Target, the energy transducer TonB from Hymenobacter (possibly a single domain): MRPHFTGGDAALISYMTKNMHYPDGARQLKVTGKVYIRFILSAAGRITDASVVRGPGGGLNEEALRLVWLMPPWQPGYQRGQAVRVVCTMPIEFQL

Starting binder, an antibody Fv: VH: EVQLVESGGGLVQPGGSLRLSCAASGFTFSDKEMSWVRQAPGKGLEWVSVISLDGNTKYADSVKGRFTISRHNSKNTLYLQMNSLRAEDTAVYYCARGLIFFDVWGQGTTVTVSS VL: DIVMTQSPSFLSASVGDRVTITCRASQGIGSIAAWYQQKPGKAPKLLIYANDRLQSGVPSRFSGSGSGTEFTLTISSLQPEDFATYYCQQYDTDYGTTFGQGTKLEIK

The two are predicted to dock like this:
């Protein structure tokens, strides 16, 4: 069973809307796009590692990383009825 | 075992230059943001610079224009080129893994800027 | 410029005491914080990350809280090995990384 953000996609959108801060430098230079973050969810659903796979730069990569680290615990992944550690990759989109 | 080892510190005159190195082992170096953090004698910690995976760099205002952070991923090595050194740059310089927070630290290398 | 101010700058306490250190950023909206312990002659050690998350291998008597511009480190029952200097650190989207000035904790 795959992990998911607690409350599903609607809660994830709400989290992003509430917590995202478009970096001033990126806004001024009109840098936009998707940042791809690879992260590890523990068996407790907590983010324990996170790194940028790719992104447009300009400060967006760092903001995406901050957003992932601040996430509340996810619903963990399950294998054979047991919560397991899972490696995930997620796009975080920045639009002006 | 994750390890960071700094080298290249020493005594240098004001206006001089010095290049610090940090050898990383025990993790996939190319997957991590890397920072330099310094500590002047008897003082607190001061973040100096970070290099992101895409080569994006940021610097503290106190070193901007004088210091250059770089990395060589195939050698598992982080660098700090320090130019136009000043007495206030005197510190222990730590290599640290991370950008948002620093989960691995080296033991530091000492830079003394003195005439 | 961001200034991170720790309170208190110096603290003397007894084994078993509950200790609280507060850190306030002068500015910052998109902040995330961490706490470090540093013993004399040693590199800092991460204790708390992402405001309130305990780093692996750190004793559960350490805890963190706060958000925005105010953050707190608590040691629930002080132990002799907790003699150290403690630093808060924030990352802010626009201002980058800033450390507090440090809190020196001495055990009576």
């Amino acid at each position: 069973m795959r992990p998911h953000f607690t409350g599903g996609d609607a809660a994830l959108i709400s989290y992003m809307t509430k917590n995202m801060h478009y970096p001033d430098g990126a806004r001024q230079l009109k840098v936009t796009g998707k940042v791809y973050i690879r992260f590890i969810l523990s068996a407790a659903g907590r983010i324990t590692d996170a790194s940028v796979v790719r992104g447009p730069g300009g400060g967006l990569n760092e903001e995406a990383l901050r957003l992932v680290w601040l996430m509340p615990p996810w619903q963990p992944g399950y294998q054979r009825g047991q919560a397991v550690r899972v490696v995930c990759t997620m796009p975080i989109e920045f639009q002006l | 075992e994750v390890q960071l080892v700094e080298s290249g510190g020493g005594l240098v005159q004001p206006g001089g230059s010095l290049r610090l190195s940090c050898a990383a082992s025990g993790f996939t170096f190319s997957d991590k943001e890397m920072s330099w953090v310094r500590q002047a004698p008897g003082k607190g910690l001061e973040w100096v610079s970070v290099i992101s995976l895409d080569g994006n760099t940021k610097y503290a205002d106190s070193v901007k224009g004088r210091f250059t952070i770089s990395r060589h991923n195939s050698k598992n090595t982080l660098y700090l080129q320090m130019n136009s050194l000043r007495a206030e740059d005197t510190a222990v310089y730590y290599c640290a893994r991370g950008l948002i927070f620093f989960d691995v630290w080296g033991q530091g290398t000492t830079v003394t800027v003195s005439s | 410029d961001i200034v991170m101010t720790q309170s208190p700058s110096f603290l003397s306490a007894s084994v078993g005491d509950r200790v609280t250190i507060t850190c306030r950023a002068s500015q910052g909206i998109g902040s995330i914080a961490a706490w470090y312990q540093q013993k004399p002659g040693k590199a800092p050690k991460l204790l708390i990350y992402a405001n309130d998350r305990l780093q692996s291998g750190v004793p559960s008597r350490f805890s963190g809280s706060g958000s925005g511009t105010e953050f707190t480190l608590t040691i629930s029952s002080l132990q002799p090995e907790d003699f150290a200097t403690y630093y808060c650190q924030q990352y802010d989207t626009d201002y980058g990384t800033t450390f507090g000035q440090g809190t020196k904790l001495e055990i009576k």

The site centres on a helical stretch of the target from Glu62 to Leu70, together with the segment from Lys18 to Gly25 and nearby loops. Binder residues carry H: for the heavy chain or L: for the light, numbered sequentially along each chain; target residues have no prefix. All structures and binding effects here are computed, not measured, and may be mistaken. Each candidate is compared with the parent sequence, the best design so far.

We begin with H:leucine 53 to alanine in CDR-H2, plus H:phenylalanine 101 to tyrosine in CDR-H3. I'd call the pair a predicted loser for binding. H:Leu53 rests on Val52 and H:Phe101 on Trp69, and neither replacement keeps a steady contact. Lost hydrophobic packing is a plausible cause, though we cannot apportion the blame.

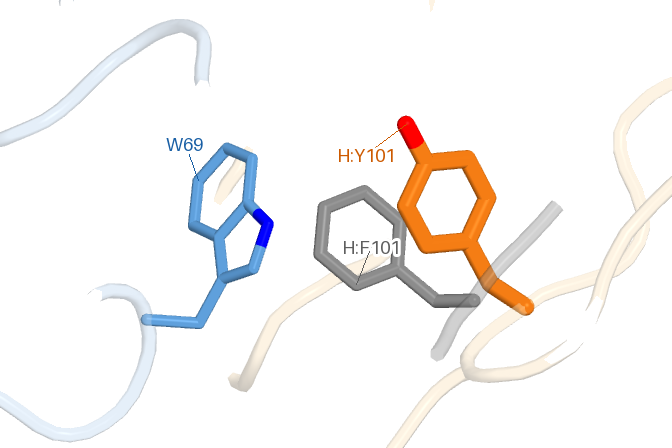
H:phenylalanine 101 to tyrosine beside Trp69, with the old side chain gray, the new one orange and target residues blue. Only one of the repeated predictions is pictured each time, with dashes for its possible hydrogen bonds; only those that persist from model to model count as bonds in the text.

Next comes L:leucine 54 to isoleucine, in CDR-L2. The computed effect on binding is neutral. Neither side chain holds a contact with the target, so the parent sequence stays.

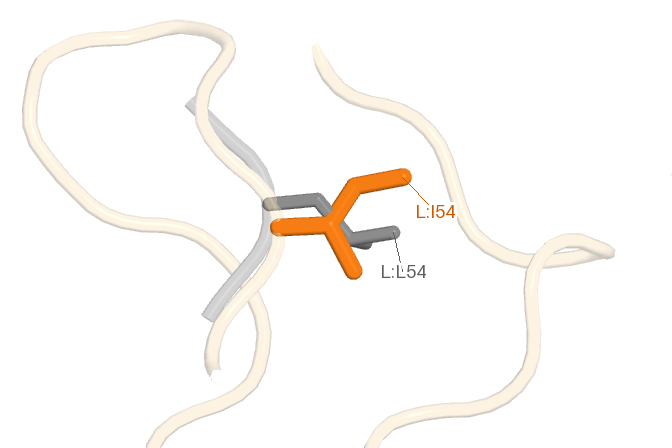
L:leucine 54 to isoleucine, with no target residue near enough to draw.

Now take L:tyrosine 91 to isoleucine, in CDR-L3. The short version: worse predicted binding. The tyrosine lies against Arg66, whereas isoleucine has no lasting contact, and H:Ile100 also loses touch with that arginine. A broad ring probably covers arginine's long side chain better than a short, branched group can.

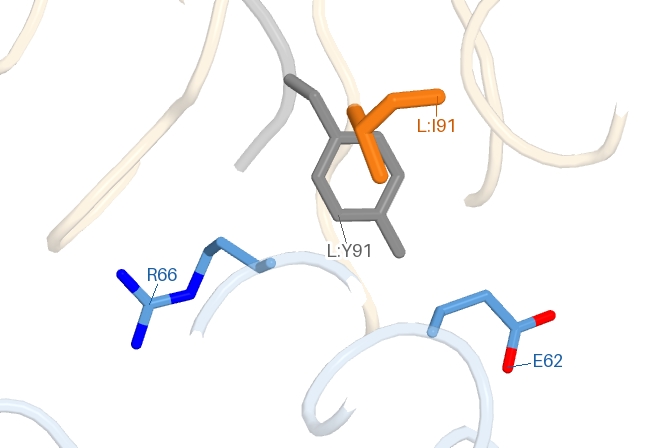
L:isoleucine replacing tyrosine 91, near Glu62 and Arg66.

Consider H:aspartate 31 to isoleucine, in CDR-H1. I'd call this swap neutral for predicted binding. Both residues only graze Arg38 and Ser51, which may be why removing the charge matters so little.

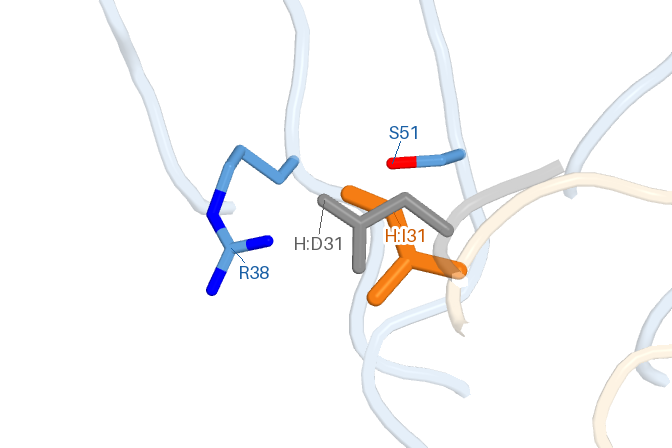
H:aspartate 31 to isoleucine, near Arg38 and Ser51.

Another candidate combines H:isoleucine 100 to leucine, in CDR-H3, with L:threonine 93 to valine, in CDR-L3. The modelled effect on binding is an improvement, and both swaps enter the parent sequence. H:Leu100 meets Leu65, Arg66 and Trp69, as isoleucine does. L:Val93 keeps threonine's packing on His21, Pro23 and Glu63 but gives up its hydrogen bonds to Glu63 and Arg66. These contacts do not explain the gain, and this comparison cannot credit either swap alone.

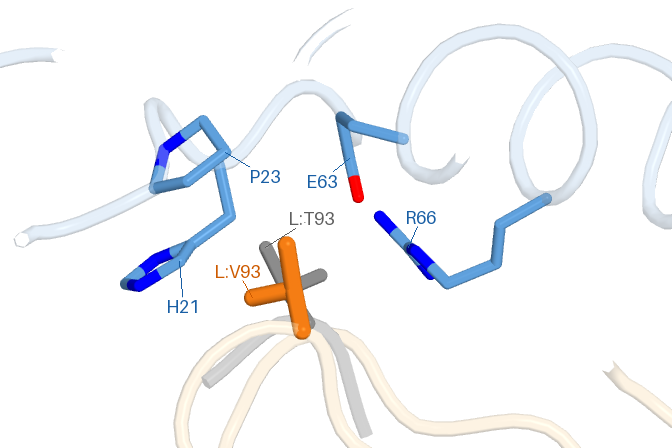
L:threonine 93 to valine, among His21, Pro23, Glu63 and Arg66.

Turn to L:glycine 30 to lysine, in CDR-L1. In short, binding is predicted to improve, and the lysine is carried forward. Glycine offers just a backbone hydrogen bond to Arg66. Lysine instead lies along Asn19 and His21 and hydrogen-bonds to the backbone of Lys18. Its length and terminal amine seem well suited to reaching a backbone carbonyl.

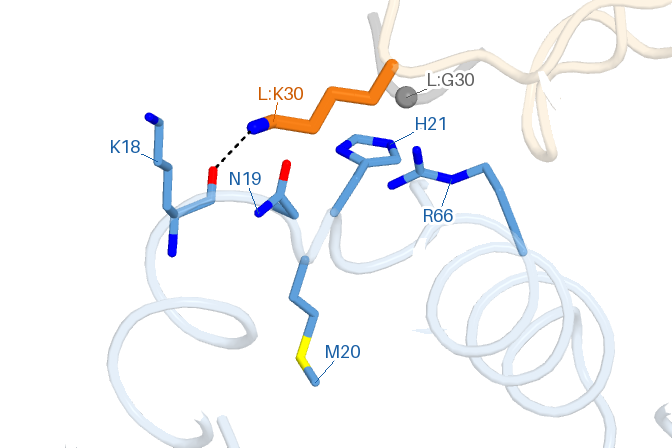
L:glycine 30 to lysine, with Lys18, Asn19, Met20, His21 and Arg66.

Now pair L:serine 31 to aspartate, in CDR-L1, with the framework swap L:tyrosine 49 to isoleucine. I'd expect this candidate to be a loser for binding. The serine brushes Arg66 and Leu70, the aspartate only Leu70. L:Ile49 still meets Trp69, although without an aromatic face, and L:Lys30 loses its bond to Lys18. Either swap could be responsible.

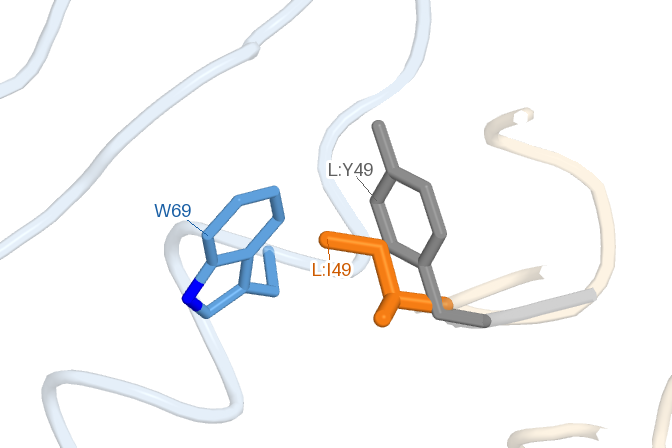
L:tyrosine 49 to isoleucine, beside Trp69.

Next is H:serine 52 to tyrosine, in CDR-H2. Judged against the parent sequence, the predicted effect on binding is a reduction. Both residues hydrogen-bond to Glu62, and tyrosine adds packing against it. The contacts leave the loss unexplained; perhaps the ring is awkward to accommodate.

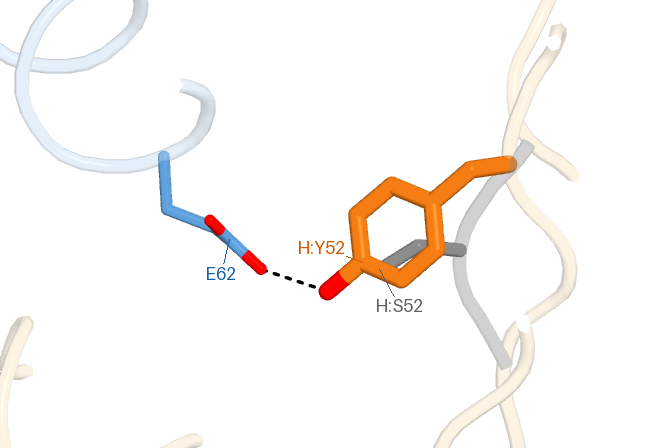
H:serine 52 to tyrosine, beside Glu62.

Take H:leucine 53 to aspartate. The short version: likely no change in computed binding. In this parent sequence the leucine merely skims Val52, as does aspartate. The H:Ser52 bond to Glu62 and the H:Leu100 contact with Trp69 drop out, at no evident cost.

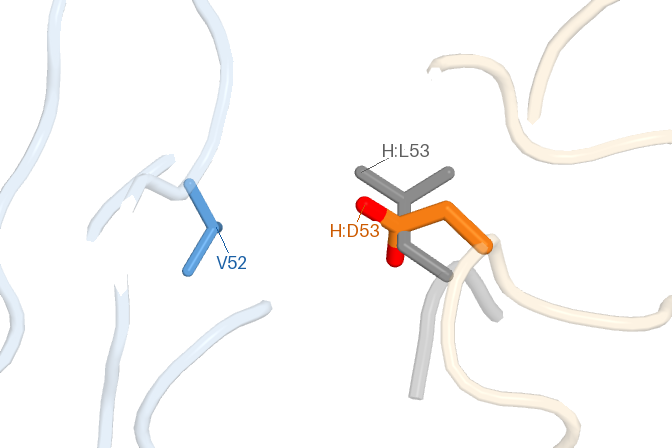
H:leucine 53 to aspartate, near Val52.

Now consider L:serine 31 to leucine. I'd call it a loser for predicted binding. Serine's light touch on Arg66 and Leu70 disappears, and neighbouring L:Lys30 gains a backbone bond to Arg66 but leaves His21. As with aspartate here, the lysine's contacts shift, suggesting that a small residue suits this loop.

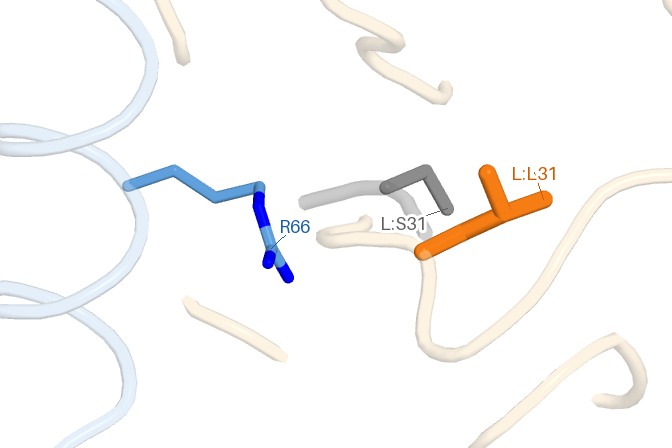
L:serine 31 to leucine, near Arg66.

We then reverse an earlier swap, taking H:leucine 100 to isoleucine. The computed effect is a reduction in binding. Isoleucine retains Leu65 and Arg66 but loses Trp69. This isolates a preference for leucine in the present background, perhaps because branching farther from the backbone fits the helix surface better.

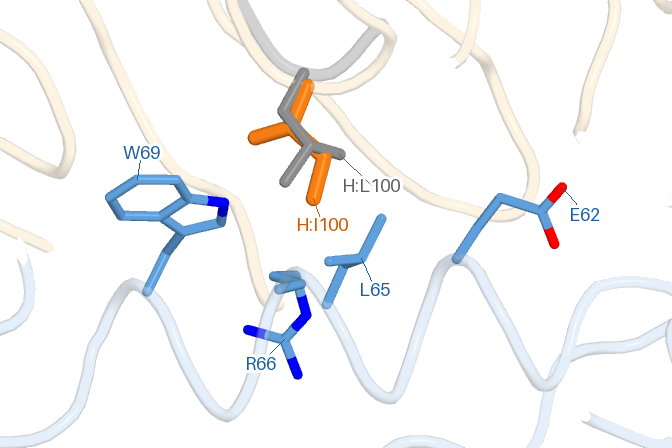
H:leucine 100 to isoleucine, against Glu62, Leu65, Arg66 and Trp69.

Next we have L:isoleucine 32 to aspartate, in CDR-L1. In brief, predicted binding is far worse. Isoleucine packs against Arg66 and Leu70; with aspartate, no reliable placement of the binder emerges, so its contacts are unknown. A nearby arginine might seem to invite an acid, but burying a charge against Leu70 is probably costly.

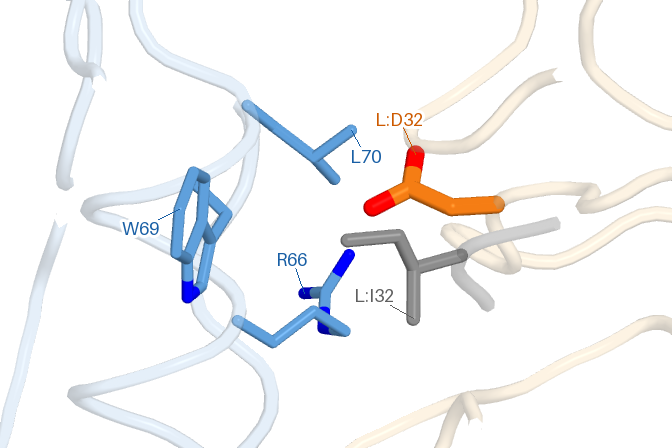
L:isoleucine 32 to aspartate, overlaid on the parent's pose near Arg66, Trp69 and Leu70.

Try H:lysine 32 to valine, in CDR-H1. I'd call this neutral for modelled binding. The lysine forms a salt bridge with Asp49 in the starting design but hardly reaches it in the current parent sequence. Valine makes no steady contact, and apparently little is sacrificed.

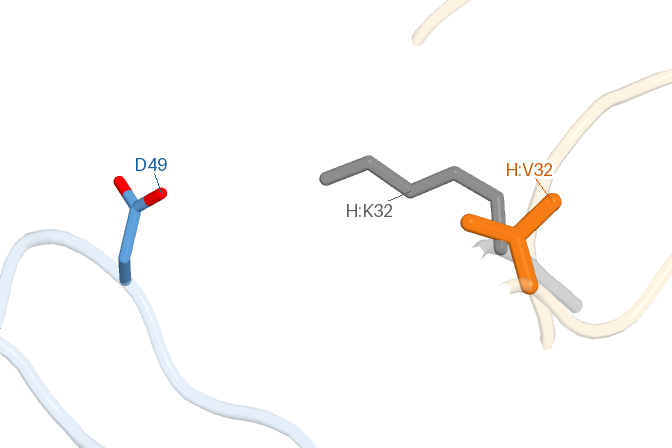
H:lysine 32 to valine, near Asp49.

Now take H:leucine 53 to glutamate. The predicted effect on binding is neutral. Glutamate grazes Asn61 as well as Val52, while contacts from H:Ser52 and H:Leu99 to Glu62, and from H:Leu100 to Trp69, fade. Tolerance of both acids suggests that this position is peripheral.

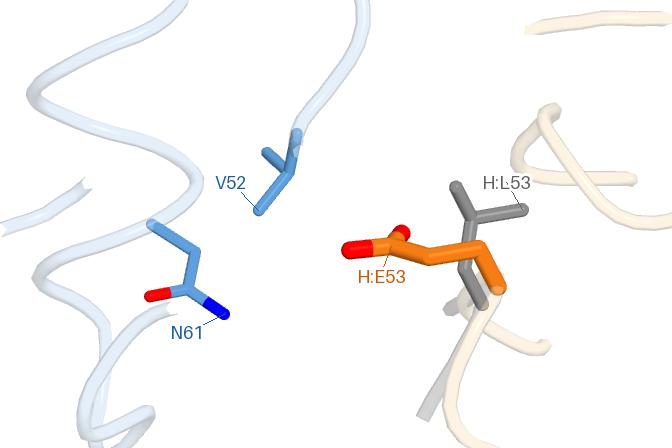
H:leucine 53 to glutamate, near Val52 and Asn61.

Consider L:tyrosine 91 to tryptophan. The short version: better predicted binding, so the swap is kept. In this parent sequence tyrosine packs on Glu62, while tryptophan spans Glu62 and Arg66; L:Lys30 also gains a hydrogen bond to the Met20 backbone. Taken with the isoleucine result, this suggests that the position rewards a wide aromatic surface.

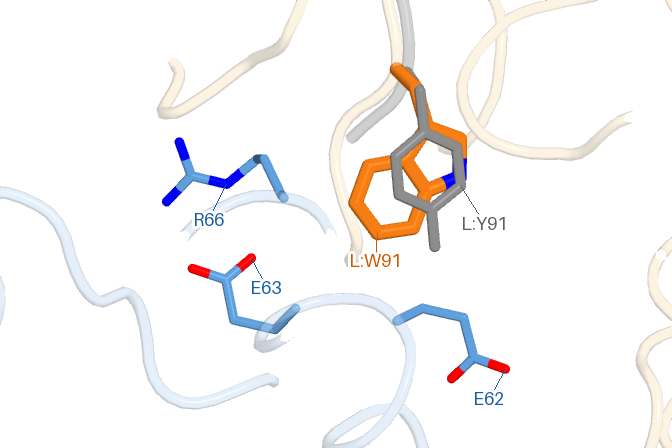
L:tyrosine 91 to tryptophan, with Glu62, Glu63 and Arg66.

That candidate is the best overall, carrying H:Leu100, L:Lys30, L:Trp91 and L:Val93. Its interface is modelled with confidence, and it is predicted to bind far better than the starting design.

Final sequence: VH: EVQLVESGGGLVQPGGSLRLSCAASGFTFSDKEMSWVRQAPGKGLEWVSVISLDGNTKYADSVKGRFTISRHNSKNTLYLQMNSLRAEDTAVYYCARGLLFFDVWGQGTTVTVSS VL: DIVMTQSPSFLSASVGDRVTITCRASQGIKSIAAWYQQKPGKAPKLLIYANDRLQSGVPSRFSGSGSGTEFTLTISSLQPEDFATYYCQQWDVDYGTTFGQGTKLEIK

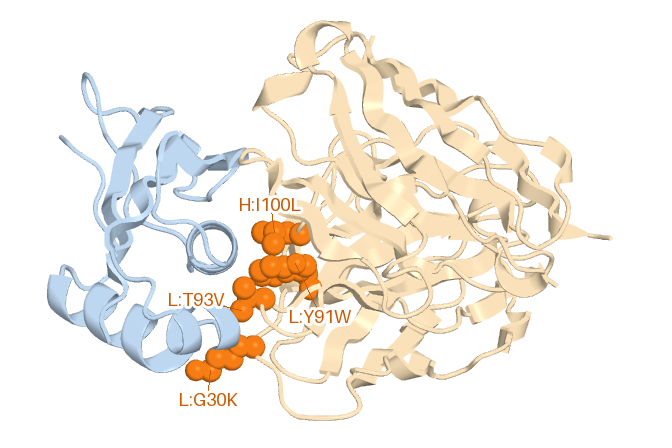
The final complex, with the target pale blue, the binder pale orange and side chains that differ from the start as orange spheres.

What does this target want? The predictions favor hydrophobic and aromatic coverage of the Glu62 to Leu70 helix: leucine at H:100 against Leu65 and Trp69, isoleucine at L:32 against Arg66, Trp69 and Leu70, and tryptophan at L:91 across Glu62 and Arg66. H:Phe101 and L:Tyr49 also flank Trp69, and L:Val93 covers Pro23 and Glu63, though none is tested alone. At the edge, the predictions favor a long hydrogen-bond donor at L:30, reaching the backbone of Lys18 and Met20, and small serines at L:31 and H:52.

They argue most strongly against an acid at L:32, and also against losing the ring at L:91, isoleucine at H:100, and bulk at L:31 or H:52. Single swaps at H:31, H:32, H:53 and L:54 make little predicted difference.